# A nanobody against a strand and loop surface of Intracellular protease 1

This site on Intracellular protease 1 mixes hydrophobic side chains, exposed strand backbone and acidic loop residues. A binder has to cover the nonpolar surface without stranding polar groups away from water or a hydrogen-bond partner. All structures and outcomes here are predictions, with no experimental measurement of affinity behind them.

Target sequence: MKIAFVIYDGITLLDFAGVFDPITRLKTMGFRYDLRWDLCARKDTIRSTEGVTFTASRVDNNLAEYDYVIVPGETG

Starting nanobody: QVQLVESGGSLVQPGGSLRLSCAASGRTSSLEVVGWFRQAPGKEREFVAAILLRSGYTNYADSAKGRFTLSRDNTKNTVYLQMNSLKPDDTAVYYCAASESAILSKFDYDYDYWGQGTQVTVSS

Structure prediction before any mutation:
């Protein structure tokens, strides 16, 4: 299972952590050892509204390779 | 409580274009994602594309990328799949599906609501 977390300038830490933390715990708690993910962005680094800098693991890559694409902060 | 109705399927020649529509009605404010799937006779249903309704962010299957474009008009609760450069292999029943989760999934079992399908046939 492979997940893309799309990150962007102006993301909030809470929006990011609210999806990233629970999902990645599936691997760290032993429920999905095959779980893999990337932080996908349109540039190498992005900045949250709080001023935190994130480094993308993939830039402008083809998201069709992922099983799930999640855009934190677009969850309402 | 949500109904989806596809339209726009028809017979087209190879290389032609077609625009499919998916109109949502009922309790549509809960919907977050609309996806398109297709099923050819004797084959498993496969993912084509999905769009996040709030932002317009899209993801495409490899078979669709570069040829198909997914867009939305939230004022009409409608999603459009523009299909260009159609090939005989695109012949299928096309289904729209919707999810209340803001996750672009390629798996049909993650979608809560389904339309009846619209037939697209590409032949000379």
């Amino acid at each position: 299972m492979k997940i893309a977390f799309v990150i962007y300038d102006g993301i909030t830490l809470l929006d990011f952590a609210g999806v990233f933390d629970p999902i990645t715990r599936l691997k760290t708690m032993g429920f999905r050892y095959d779980l893999r993910w990337d932080l996908c962005a349109r540039k190498d680094t992005i900045r949250s509204t709080e001023g935190v800098t994130f480094t993308a693991s993939r830039v402008d890559n083809n998201l069709a390779e992922y099983d799930y694409v999640i855009v934190p902060g677009e969850t309402g | 409580q949500v109904q989806l109705v596809e339209s726009g399927g028809s017979l087209v020649q190879p290389g032609g274009s077609l625009r499919l529509s998916c109109a949502a009605s009922g309790r549509t404010s809960s919907l977050e994602v609309v996806g398109w799937f297709r099923q050819a006779p004797g084959k498993e249903r496969e993912f084509v594309a999905a769009i996040l309704l709030r932002s317009g962010y899209t993801n495409y299957a490899d078979s669709a990328k570069g040829r198909f474009t997914l867009s939305r008009d939230n004022t009409k609760n409608t999603v459009y799949l523009q299909m260009n450069s159609l090939k005989p292999d695109d012949t299928a029943v096309y289904y729209c599906a919707a999810s209340e989760s803001a996750i672009l999934s390629k798996f049909d079992y993650d979608y809560d609501y389904w339309g009846q399908g619209t037939q697209v046939t590409v032949s000379s």

Residues are numbered sequentially along each chain, not by an antibody scheme. Initially, the binder's CDR2 lies against target Val6, Leu63, Val71 and Glu74, while CDR3 follows target Asp67 through Ile70 and reaches Thr75. Each trial modifies the current lead, beginning with the starting nanobody.

## CDR3 beside target Asp67 and Tyr68

Trial 1 changes binder Phe107 to Tyr, which is computed to be unfavorable. Phenylalanine rests against target Asp67 and Tyr68, whereas the variant cannot be placed reliably. The added hydroxyl may be hard to accommodate there, but no dependable contacts confirm this.

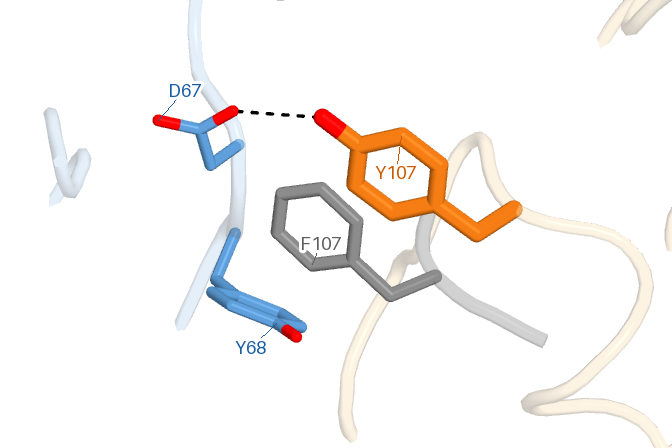
Binder Phe107 to Tyr, with the old side chain in gray, the new one in orange, and target Asp67 and Tyr68 in blue. The close-ups each come from a single predicted structure, whose polar contacts are dashed; the description keeps to bonds found in a majority of the models.

## CDR2 around target Val71

In trial 2, binder Leu52 to Glu is predicted to be severely damaging. Leucine contacts target Val71 and Glu74, and the variant's position is uncertain. A carboxylate here would plausibly both remove nonpolar cover from Val71 and repel Glu74.

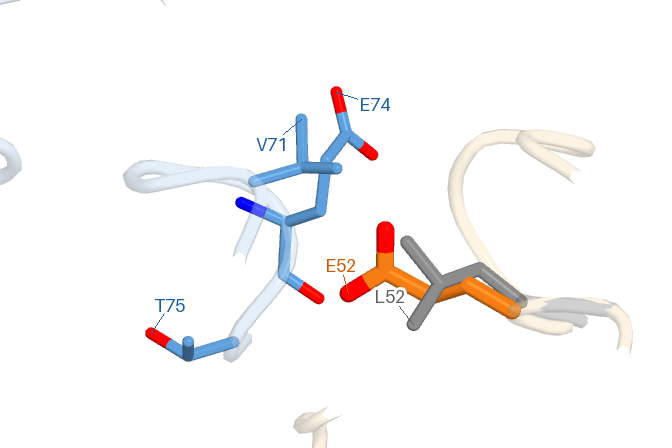
Binder Leu52 to Glu, superimposed on the earlier design's pose, with target Val71, Glu74 and Thr75.

Trial 3, binder Tyr57 to Phe, is computed to be favorable. The ring keeps its contacts with target Val6, Leu63 and Val71 and adds Val69. Removing the hydroxyl probably lets it settle more fully among these aliphatic side chains, none of which can hydrogen-bond. This variant becomes the current lead.

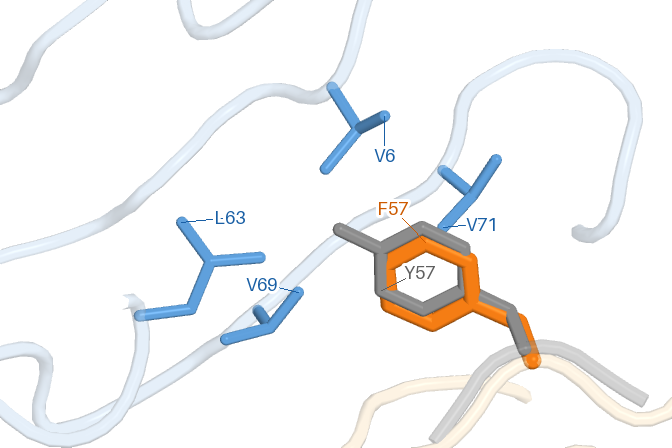
Binder Tyr57 to Phe among target Val6, Leu63, Val69 and Val71.

## CDR3 along the target strand

Binder Leu104 to Ile, in trial 4, is predicted to be advantageous. The backbone-to-backbone hydrogen bond with target Val69 persists, although packing against that residue is lost, and binder Ser55 gains a hydrogen bond to target Glu74. Beta-branched isoleucine may favor the extended backbone needed for strand pairing. Ile104 joins Phe57 in the current lead.

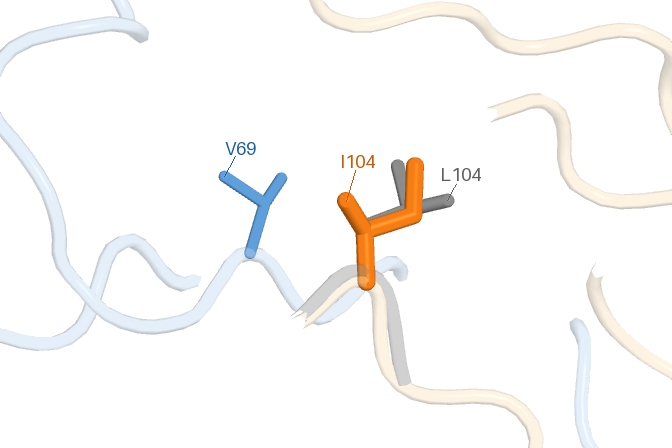
Binder Leu104 to Ile beside target Val69.

Trial 5 combines binder Ile104 to Leu with Asp110 to Asn, and the pair is computed to be unfavorable. Leucine recovers its packing against target Val69, but the hydrogen bond from binder Ser55 to target Glu74 disappears. Asn110 hydrogen-bonds to target Tyr68 as aspartate does. Reversing trial 4 could account for the decline, leaving the effect of Asn110 unresolved.

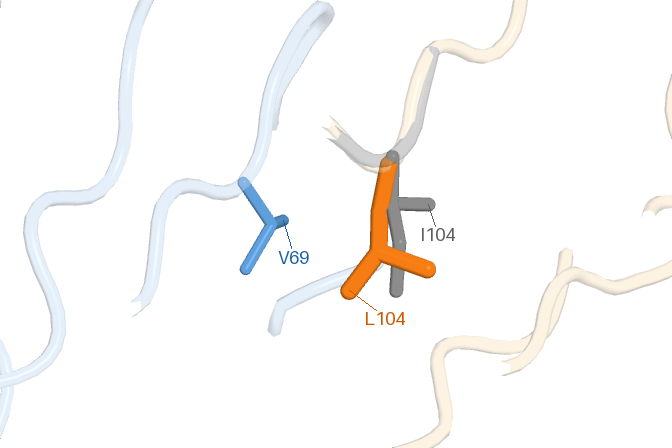
Binder Ile104 to Leu beside target Val69.

In trial 6, binder Phe107 to Met is predicted to be damaging. Methionine still touches target Asp67 but loses Tyr68, and binder Lys106 stops packing against Asp67. A flexible chain seems a poor replacement for a flat ring next to the target's tyrosine.

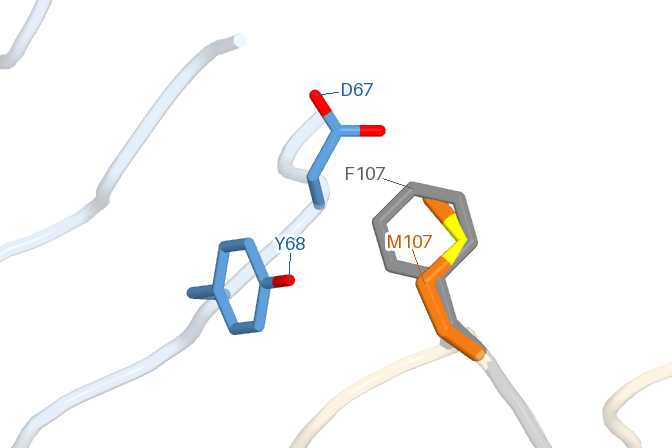
Binder Phe107 to Met with target Asp67 and Tyr68.

Trial 7 takes binder Ser105 to Asn, a substitution computed to be strongly unfavorable. Serine sits against target Tyr68, and no trustworthy arrangement emerges with asparagine. Both neighboring binder residues hydrogen-bond to the target backbone, so there may be little room for a larger side chain.

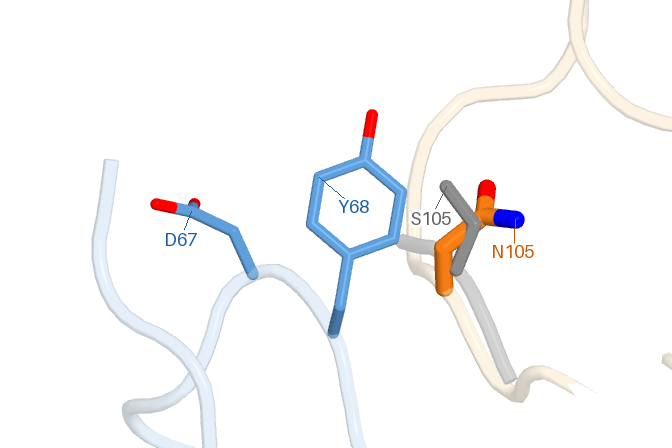
Binder Ser105 to Asn with target Asp67 and Tyr68.

## Contacts at target Leu63 and Tyr68

Binder Asn59 to Gly, in trial 8, is predicted to be highly damaging. In the current lead, asparagine lies against target Leu63 and hydrogen-bonds to its backbone. Glycine makes no lasting contact and may also loosen the binder's backbone. A new contact between binder Ala102 and target Glu74 evidently does not compensate.

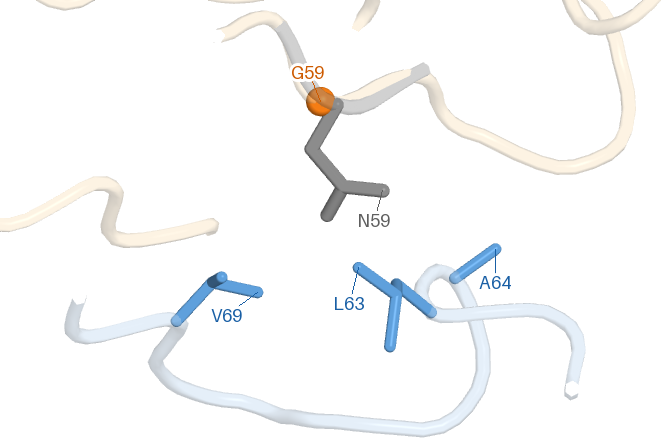
Binder Asn59 to Gly near target Leu63, Ala64 and Val69.

Trial 9 changes binder Ser105 to Arg and is computed to be very unfavorable. The serine contact with target Tyr68 gives way to an uncertain pose. Arginine could in principle pair with nearby target Asp67, but together with the asparagine result, this suggests that size matters more than charge here.

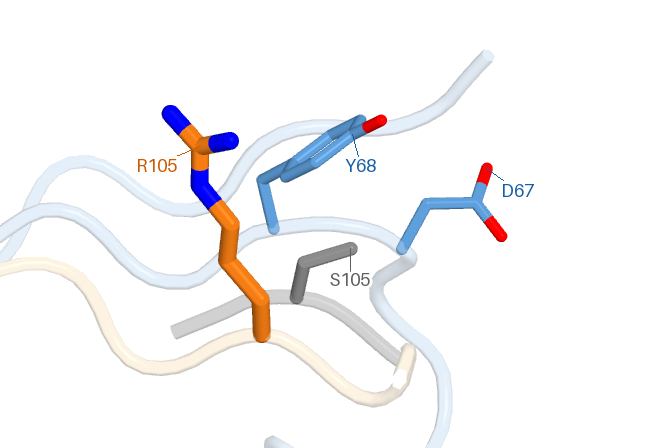
Binder Ser105 to Arg with target Asp67 and Tyr68.

## CDR2 over the aliphatic patch

Trial 10 pairs binder Phe57 to Val with Asn59 to Phe, a combination predicted to be severely damaging. Val57 no longer holds any of the ring's target contacts. Phe59 touches target Leu63, Ala64 and Val69 but gives up the hydrogen bond to the Leu63 backbone, and binder Ser55 loses its packing against target Glu74. A ring at 59 apparently cannot make up for these losses, though neither substitution can be blamed alone.

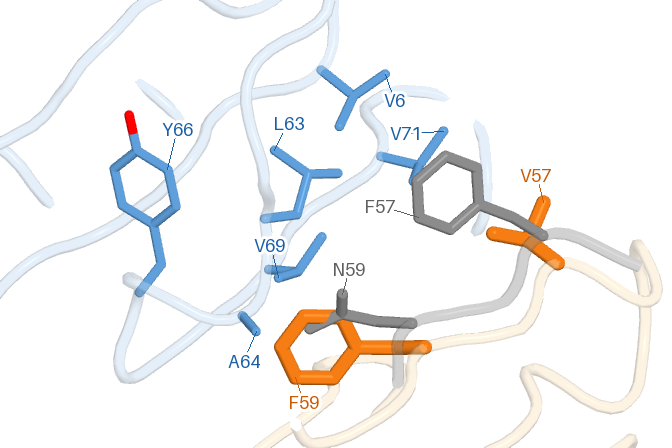
Binder Phe57 to Val and Asn59 to Phe, with target Val6, Leu63, Ala64, Tyr66, Val69 and Val71.

In trial 11, binder Phe57 to Leu is computed to be unfavorable. Leucine retains target Val6 but loses Leu63, Val69 and Val71. Binder Asn59 gains a hydrogen bond to the backbone of target Ala64, while binder Ser55 stops packing against target Glu74. Hydrophobicity alone seems insufficient without the ring's breadth.

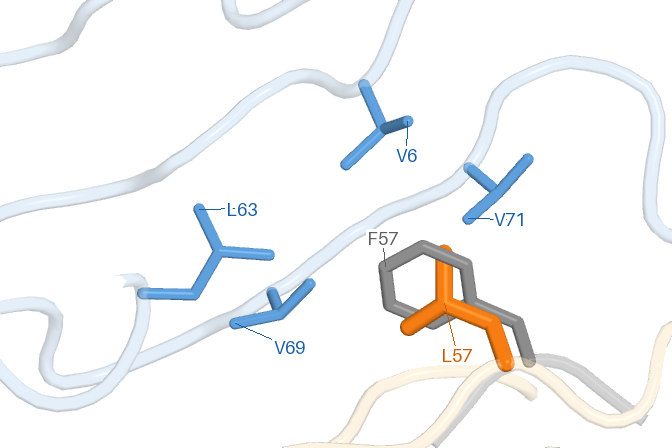
Binder Phe57 to Leu among target Val6, Leu63, Val69 and Val71.

## The target strand and the Glu74 loop

Trial 12, binder Ile103 to Val, is predicted to be tolerated, with essentially no change. Valine preserves the contacts with target Tyr68 and Ile70, although packing between binder Ser55 and target Glu74 is lost. Isoleucine's extra carbon appears dispensable, but with no gain, the current lead keeps Ile103.

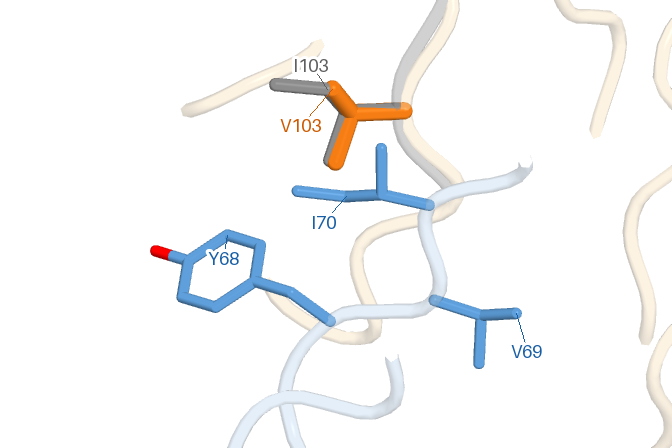
Binder Ile103 to Val along target Tyr68, Val69 and Ile70.

Binder Leu52 to Met and Ser105 to Leu, made together in trial 13, are computed to be strongly unfavorable. Leu52 normally meets target Val71 and Glu74, and Ser105 meets target Tyr68, but the variant has no reliable placement. Crowding at 105 would fit the earlier substitutions there, although methionine's share is unknown.

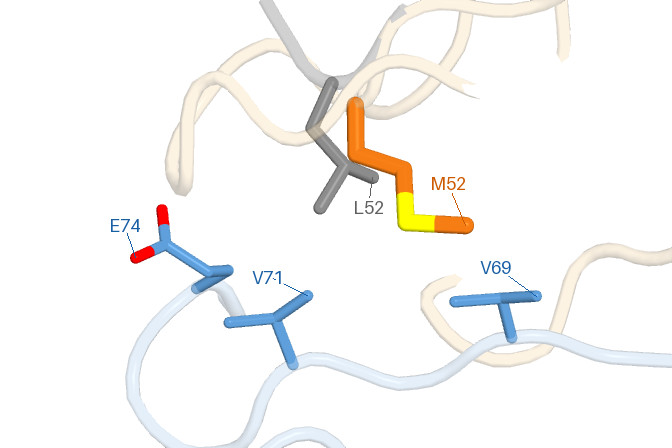
Binder Leu52 to Met, superimposed on the earlier design's pose, with target Val69, Val71 and Glu74.

In trial 14, binder Arg54 to Ala is computed to be roughly neutral. Arginine only grazes target Glu74, Thr75 and Gly76, while alanine rests against Thr75. The long, charged side chain seems to contribute little in this setting. The substitution is not carried forward.

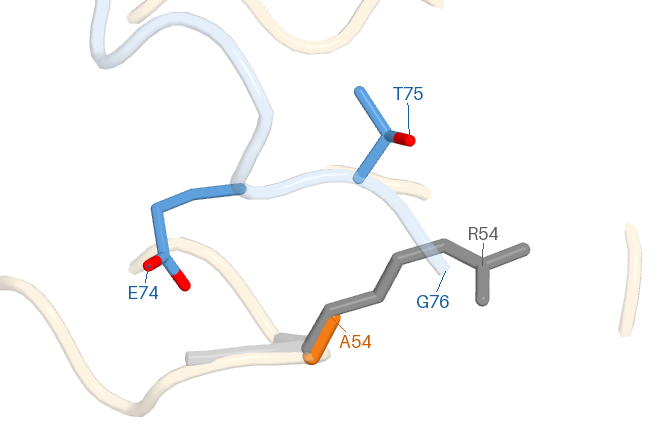
Binder Arg54 to Ala near target Glu74, Thr75 and Gly76.

Trial 15 changes binder Leu52 to Val, which is predicted to be damaging. Valine keeps target Glu74 but loses Val71. Binder Ala102 gains contact with Glu74, while binder Ser55 loses its hydrogen bond to it. Alongside the glutamate result, this suggests that position 52 needs both reach and nonpolar character.

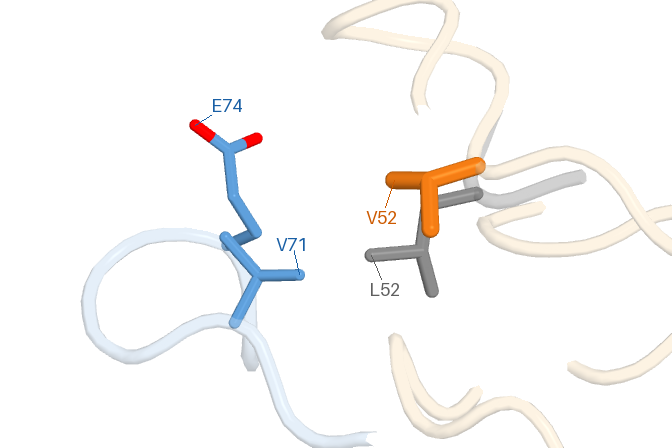
Binder Leu52 to Val with target Val71 and Glu74.

Trial 16 joins binder Ile104 to Leu with Phe107 to His, and is computed to be highly unfavorable. The variant's pose is too uncertain to tell whether the backbone bond to target Val69 or the ring contacts with target Asp67 and Tyr68 survive. Trial 4 already favors isoleucine over leucine, and a smaller, more polar ring may add to the cost, but histidine is not tested alone.

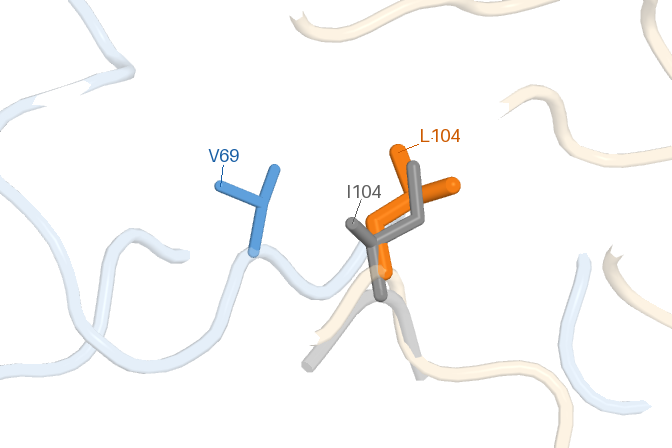
Binder Ile104 to Leu next to target Val69.

Trial 17 joins binder Glu32 to Lys with Ser101 to Ile, and is predicted to be advantageous. Position 32, in CDR1, only brushes target Glu74 before and after, and neither residue at 101 makes a persistent target contact. Elsewhere, binder Arg54 and Ser55 gain backbone hydrogen bonds to Glu74, and packing against it shifts from Ser55 to Arg54. Replacing a negative charge with a positive one near Glu74 may help, but the substituted residues' own contacts do not explain the gain, and neither can be credited alone. Both enter the current lead.

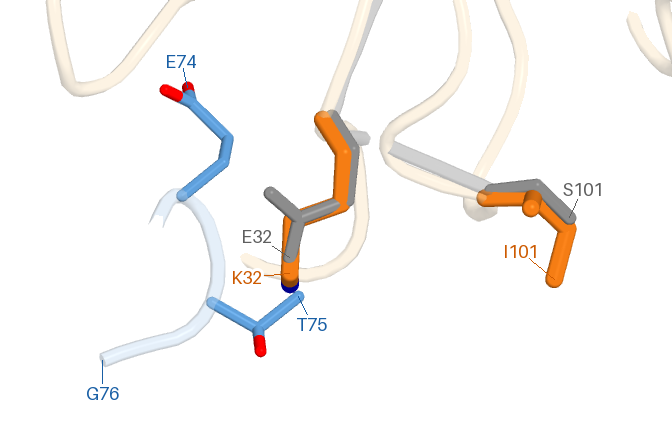
Binder Glu32 to Lys and Ser101 to Ile, with target Glu74, Thr75 and Gly76.

In trial 18, binder Ile104 to Asn is predicted to be severely damaging. Isoleucine pairs with target Val69 through its backbone, whereas the variant cannot be positioned with confidence. Asparagine has the same backbone groups, so its polarity or weaker strand preference is a likely cause.

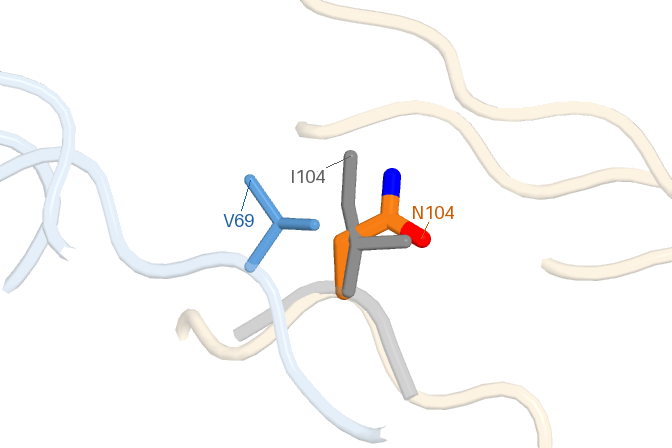
Binder Ile104 to Asn beside target Val69.

## The interface as a whole

The best design is the lead from trial 17, carrying Glu32 to Lys, Tyr57 to Phe, Ser101 to Ile and Leu104 to Ile. It is computed to be far more favorable than the start, and its interface is predicted with confidence.

Final nanobody: QVQLVESGGSLVQPGGSLRLSCAASGRTSSLKVVGWFRQAPGKEREFVAAILLRSGFTNYADSAKGRFTLSRDNTKNTVYLQMNSLKPDDTAVYYCAASEIAIISKFDYDYDYWGQGTQVTVSS

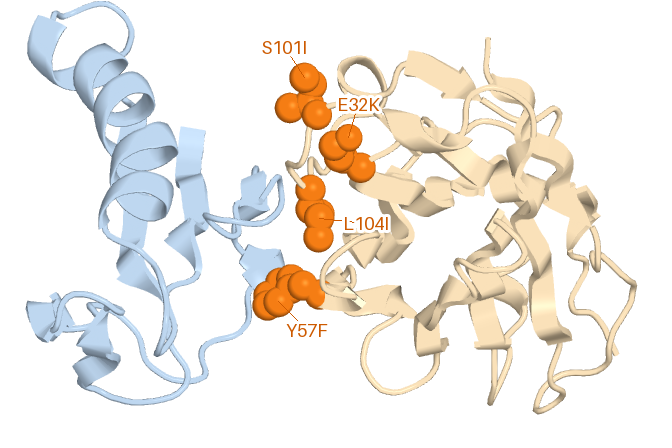
The final complex, with the target in pale blue, the binder in pale orange and the side chains that differ from the start as orange spheres.

In CDR2, the predictions favor a broad nonpolar ring at binder position 57, covering target Val6, Leu63, Val69 and Val71. They also favor leucine at 52 to reach Val71, and asparagine at 59 to hydrogen-bond to the Leu63 backbone. Target Glu74 takes hydrogen bonds from binder residues 54 and 55, while binder Lys32 and Ile101 are supported only as a pair.

In CDR3, they favor backbone pairing from binder 104 and 106 to target Val69 and Asp67, with isoleucine at 104, a small serine at 105 and phenylalanine at 107. Either isoleucine or valine serves at 103. The modelled interface also retains a salt bridge from binder Lys106 to target Asp67, and hydrogen bonds from binder Asp110 to target Tyr68 and from framework Asp62 and Lys65 to target Asn62, though no trial isolates their value.

The predictions argue against an acidic or shorter side chain at binder 52, smaller aliphatic residues at 57, glycine at 59, polar asparagine at 104, added bulk at 105, and a more polar or flexible replacement for the ring at 107.